# Varying a nanobody against an Anaeromyxobacter immunity repressor

The starting design is a nanobody set against a mostly helical surface of an immunity repressor protein from Anaeromyxobacter.

Target sequence, possibly a single domain: MATKTKTQRDPRREELRRLGERVREHRRGRGMTQEALAEALDLSVAYVSLIERGGRNPPYTTVVAIARALGIPATRIVAED

Starting nanobody: QVQLVESGGGLVQAGGTLKLSCAASGSSGIILRMAWYRQAPGKQRELVASIALSGSTRYADSVKGRFTISKDNAENTLYLRMNSLKPEDTAVYYCKAAVYESGSFYDYWGQGTQVTVSS

The predicted pose of the binder on its target:
């Protein structure tokens, strides 16, 4: 059986899931829908949804933009707990 | 309710500079994005520049490199610095705020400020 070559997505799946959960938690804490956050970020709702479900590894600049839109420091999105 | 008051318009010679301001007051929601639109006589209102809450900006191709949108978060004031003005920039410039209130999206508009560029 052929072994798949590892890619950028594999050992970090849980980290992306938790990052997405923190985005969702802070978004909800601010009373925003995914649509409102997407508008605040100038991104699509689909892209916001992907990030929140851990289906995307957002670039650093997107993480900073999310933090700014939510009115929080980026550490609340990227740090555990 | 959000009120938007524009200022800074006027008459300027081609090649000149103007800085438009839009003061936003009153709010029961989250301002998600602010923008400048313009409407020249006989033309449709068009987007000039926008700035999202995140700081992400967009510009019409016709103004890229000449105009700069910015926002002062402390004063809740939107700016448009217009350099290298051309007669075709002559228009009424409108401030717009896209606001999220109680689960709904609303657009608020200012009354506009006239910019006239003479050759």
């Amino acid at each position: 059986m052929a072994t798949k070559t590892k890619t950028q997505r594999d050992p970090r799946r849980e980290e992306l899931r938790r990052l997405g959960e923190r985005v969702r938690e802070h978004r909800r804490g601010r009373g925003m829908t995914q649509e409102a956050l997407a508008e605040a970020l100038d991104l699509s709702v689909a892209y916001v949804s992907l990030i929140e479900r851990g289906g995307r590894n957002p670039p650093y600049t997107t993480v900073v933009a999310i933090a700014r839109a939510l009115g929080i420091p980026a550490t609340r999105i990227v740090a555990e707990d | 309710q959000v009120q938007l008051v524009e200022s800074g318009g006027g008459l300027v010679q081609a090649g000149g500079t103007l800085k438009l301001s839009c003061a936003a007051s009153g709010s029961s929601g989250i301002i998600l994005r602010m923008a400048w639109y313009r409407q020249a006589p006989g033309k449709q209102r068009e987007l000039v520049a926008s700035i999202a809450l995140s700081g992400s900006t967009r510009y019409a191709d016709s103004v890229k490199g000449r105009f700069t949108i910015s926002k002062d978060n402390a004063e809740n004031t939107l700016y448009l610095r217009m350099n290298s003005l051309k007669p075709e920039d002559t228009a009424v410039y409108y401030c717009k705020a896209a606001v999220y209130e109680s689960g709904s999206f609303y657009d608020y508009w200012g009354q506009g400020t006239q910019v006239t560029v003479s050759s």

Numbering is sequential along each chain, not by an antibody scheme. All structures and binding effects here are computed, not measured.

In CDR1, I30 touches target M32, L32 lies against target A36, E39 and A40, and R33 forms salt bridges with target E39 and D42. In CDR2, L53 and S54 hydrogen-bond to the backbone of target A40, while S56 and R58 engage target D42. In CDR3, Y100 and F105 meet target A36.

Each variant is compared with the reference, the best design so far.

## 1. Y100D

Y100D is predicted to weaken binding greatly. The tyrosine rests on target A36, whereas the aspartate variant has no reliable placement. A short, charged side chain is probably a poor cover for alanine's methyl group.

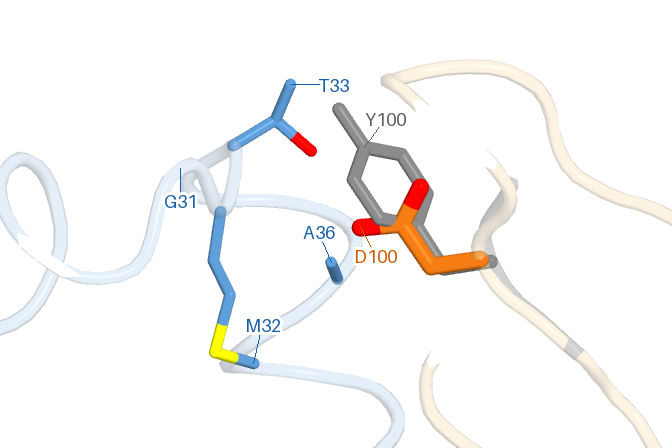
Y100D beside target G31, M32, T33 and A36, with the old side chain gray, the new one orange and target residues blue. These views use one predicted model apiece and draw its polar contacts as dashes; a bond that most other predictions lack is treated as absent in the text.

## 2. I30F/F105L

With I30F/F105L, computed binding drops steeply. I30 touches target M32 and F105 touches target E35 and A36, but the variant cannot be positioned with confidence. Both replacements remain hydrophobic, so shape may matter, though either could be responsible.

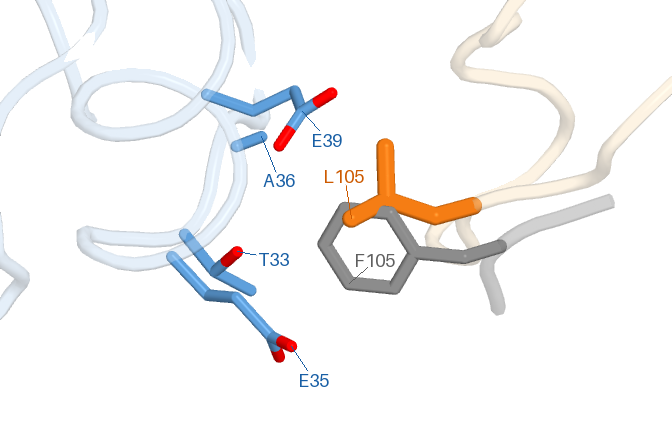
F105L with target T33, E35, A36 and E39.

## 3. R33G/Y100N

R33G/Y100N scores far below the reference, and its position is uncertain. Glycine removes the side chain that pairs with target E39 and D42, while asparagine replaces the ring over target A36. Their effects cannot be separated.

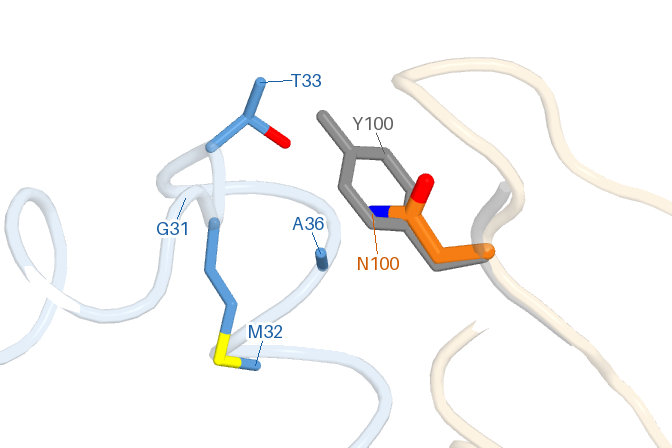
Y100N, overlaid on the reference pose, near target G31, M32, T33 and A36.

## 4. R33T

R33T is expected to hurt binding badly. Arginine reaches target E39 and D42 and hydrogen-bonds to the E39 backbone; with threonine, no dependable arrangement emerges. A short side chain branched near the backbone may fit poorly in this setting.

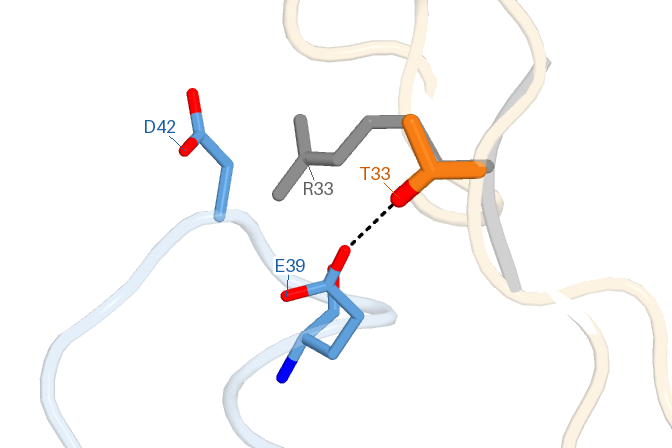
R33T beside target E39 and D42.

## 5. R33K/L53F

R33K/L53F is predicted to diminish binding sharply, leaving the pose unresolved. Lysine retains the positive charge facing target E39 and D42, while phenylalanine adds bulk where L53 meets target A40 and A69. Crowding is plausible but is not isolated here.

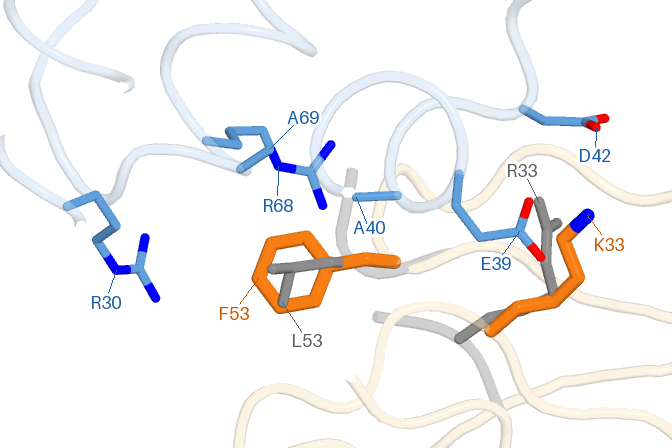
R33K/L53F with target R30, E39, A40, D42, R68 and A69.

## 6. Y100F

Y100F is predicted to strengthen binding. The ring keeps its contact with target A36 and adds target T33. Without the hydroxyl, it may settle more easily against their methyl groups. This variant becomes the reference.

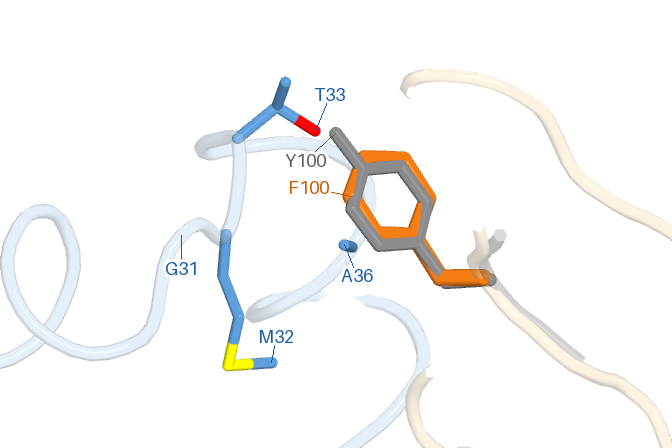
Y100F beside target G31, M32, T33 and A36.

## 7. S56A/F105N

Computed binding goes up with S56A/F105N. A56 gives up serine's hydrogen bond to target D42 and only grazes it and target L41. N105 keeps contact with target E35 but leaves A36.

Elsewhere, binder R33 and A98 gain close contact with target E39, and F100 reaches target G31, suggesting that the loops settle more closely. Neither mutation alone can be credited, and both carry forward.

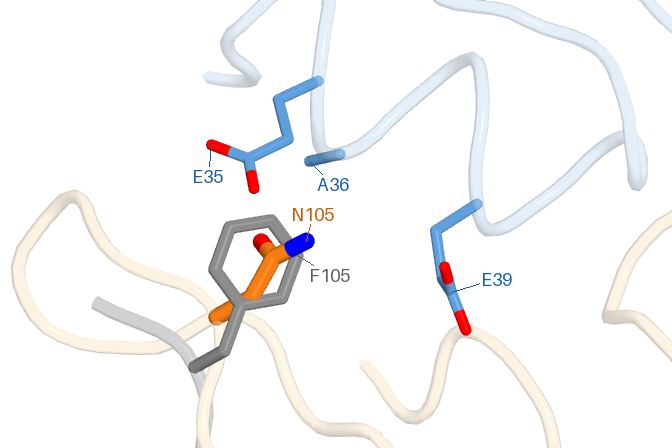
F105N with target E35, A36 and E39.

## 8. L32I/L53A

L32I/L53A scores well below the reference. I32 loses target A36, and A53 loses target A69 despite keeping its backbone hydrogen bond to target A40. Binder R33 and A98 also sit less snugly against target E39. The leucines' reach may be needed to cover these small alanines.

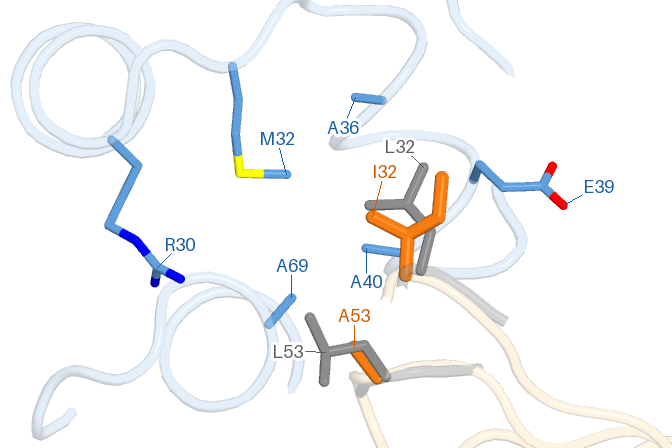
L32I/L53A with target R30, M32, A36, E39, A40 and A69.

## 9. S104R

S104R leaves computed binding essentially unchanged. Neither residue at this CDR3 position touches the target consistently, so the added charge apparently finds no partner. Binder R33 loosens against target D42, and the mutation is not retained.

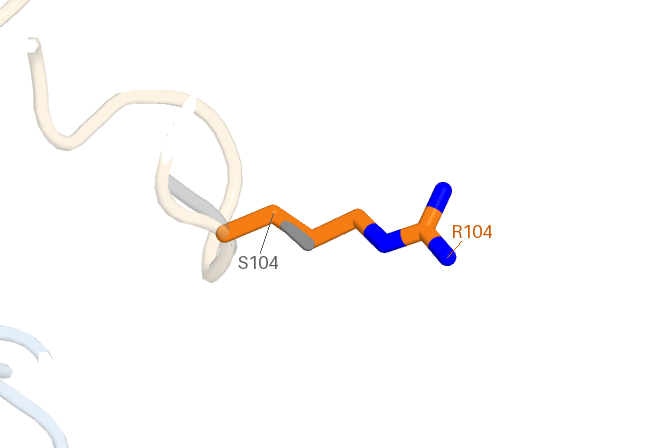
S104R, with no target residue close enough to draw.

## 10. R33K/A98T/S102R

R33K/A98T/S102R is predicted to boost binding. K33 preserves the salt bridges to target E39 and D42 but lacks arginine's hydrogen bond to the target backbone. T98 touches target E39 as alanine did, R102 makes no lasting contact, and binder R58 loosens against target D42.

These contacts do not explain the gain. All three mutations enter the reference.

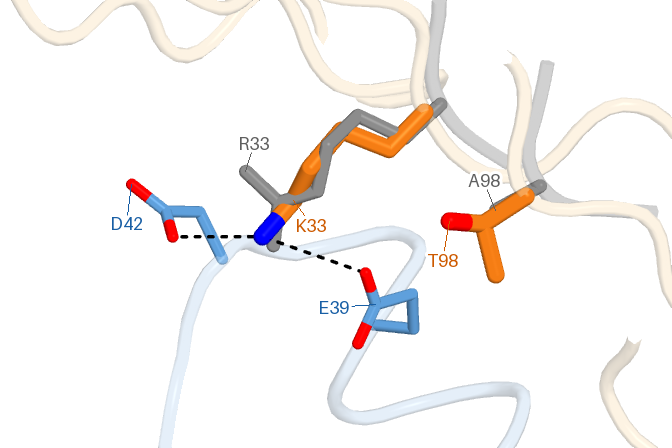
R33K/A98T beside target E39 and D42.

## 11. A52P/L53S/A56L

A52P/L53S/A56L is expected to hurt binding. P52 presses more closely against target A40, L41 and D42, L56 reaches target A65, and binder N105 hydrogen-bonds to the backbone of target E35. However, S53 loses leucine's backbone hydrogen bond to target A40 and only brushes A40 and A69, which may outweigh those additions.

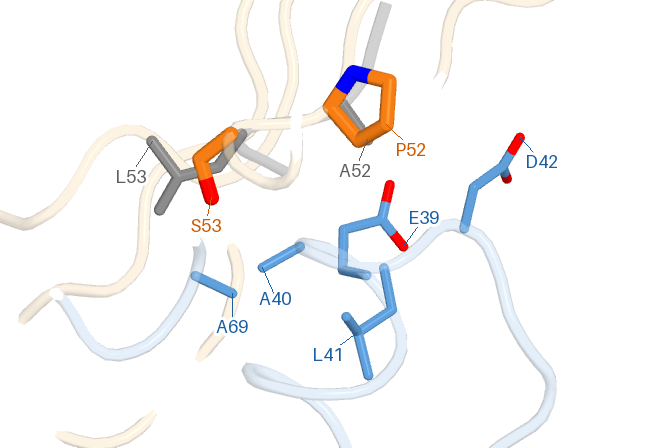
A52P/L53S with target E39, A40, L41, D42 and A69.

## 12. L32W

Computed binding falls sharply with L32W. Leucine fits against target A36, E39 and A40, whereas the tryptophan variant finds no trustworthy placement. The large indole probably cannot be accommodated so close to the helix.

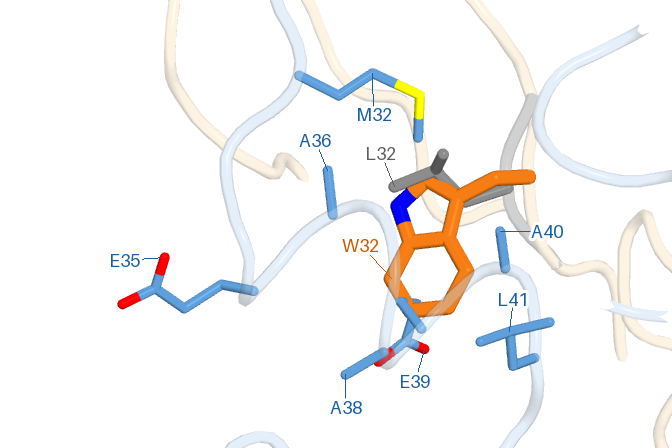
L32W, overlaid on the reference pose, near target M32, E35, A36, A38, E39, A40 and L41.

## 13. K33N

K33N scores about level with the reference. Asparagine still touches target E39 but gives up lysine's salt bridges, while binder N105 gains a hydrogen bond to the backbone of target E35. Positive charge here therefore seems dispensable in this background, and the earlier threonine result may reflect shape or different surroundings. K33 stays.

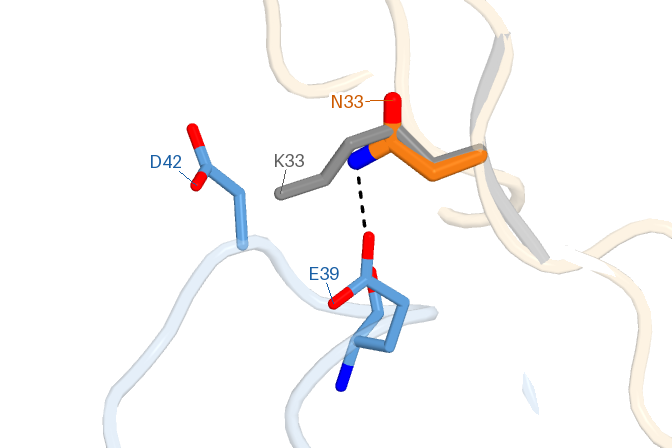
K33N beside target E39 and D42.

## 14. N105Y

N105Y is predicted to weaken binding substantially. In the current reference, N105 touches target A36. Tyrosine spreads across target E35, A36 and E39 and hydrogen-bonds to the E35 and A36 backbone. The richer contacts do not account for the loss.

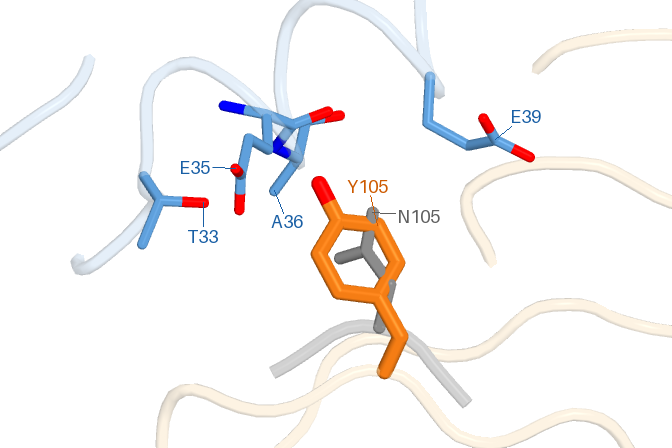
N105Y with target T33, E35, A36 and E39.

## 15. K33R/F100Y

K33R/F100Y, which restores two starting residues, scores below the reference. R33 regains its hydrogen bond to the backbone of target E39. Y100 keeps phenylalanine's contacts and bonds to the backbone of target G31, while binder N105 leaves target A36. The cost of burying a hydroxyl would agree with variant 6, although R33 may also contribute.

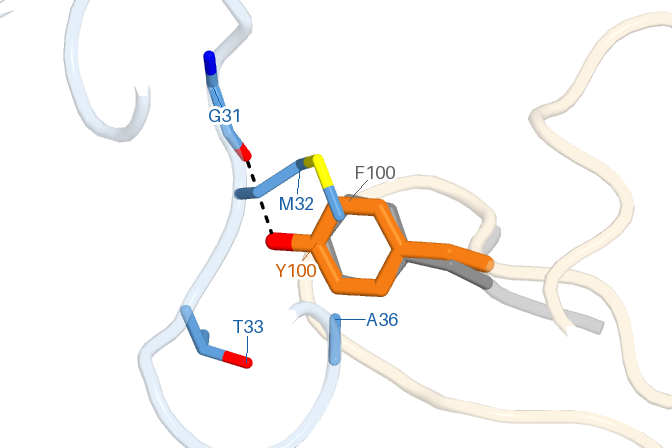
F100Y beside target G31, M32, T33 and A36.

## 16. L53Q/S54Q/N105E

L53Q/S54Q/N105E is expected to hurt binding severely. Q53 loses target A69. Q54 reaches it, but sheds serine's side-chain hydrogen bond to target A40 and its backbone bond to target R68. E105 bonds to the backbone of target A36 yet brings negative charge near target E39, a likely repulsion. Binder K33 also loses target D42, and T98 loses target E39. No single cause is isolated.

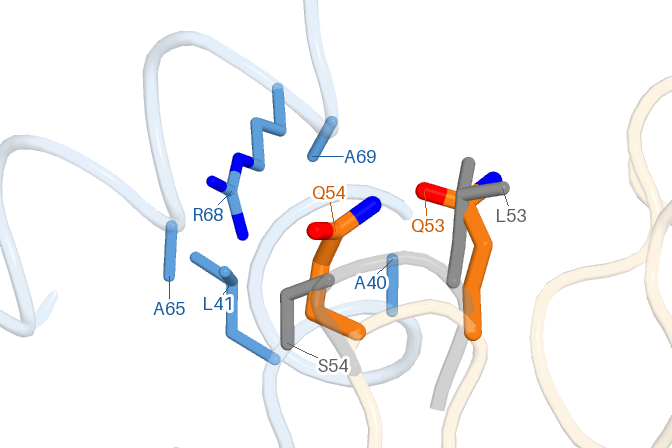
L53Q/S54Q with target A40, L41, A65, R68 and A69.

## What this target asks of a binder

The best design is variant 10, carrying R33K/S56A/A98T/Y100F/S102R/F105N. It scores far above the start, with a confidently modelled interface.

Final nanobody: QVQLVESGGGLVQAGGTLKLSCAASGSSGIILKMAWYRQAPGKQRELVASIALSGATRYADSVKGRFTISKDNAENTLYLRMNSLKPEDTAVYYCKATVFERGSNYDYWGQGTQVTVSS

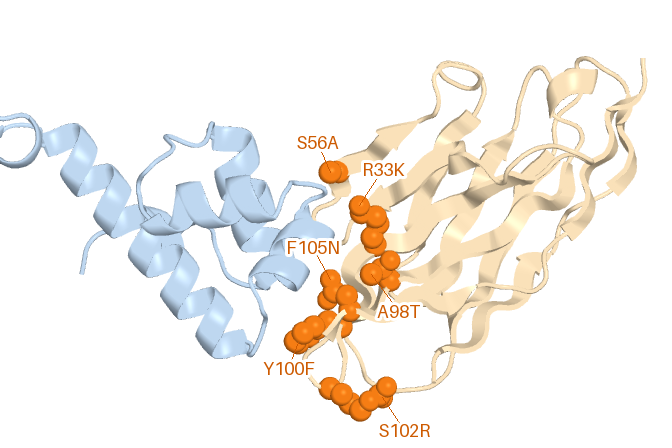
The final complex, with the target pale blue, the binder pale orange and side chains changed from the start as orange spheres.

The predictions favor closely fitted hydrophobic side chains: L32 against target A36, E39 and A40, L53 against target A40 and A69, and F100 across target G31, M32, T33 and A36. Binder I30 contacts target M32, and S54 adds hydrogen bonds to the target backbone. Support for I30, L53 and S54 comes only from combined mutations.

Target E39 and D42 are met by binder K33, with R58 also pairing with D42 and T98 touching E39, although asparagine at binder position 33 scores about as well. At position 105, the predictions favor small, neutral asparagine over tyrosine.

They argue against tryptophan at 32, aspartate at 100 and, at least in the starting background, threonine at 33. More tentatively, they discourage replacing L53 or placing an acid near target E39. Extra hydrogen bonds alone do not ensure stronger predicted binding.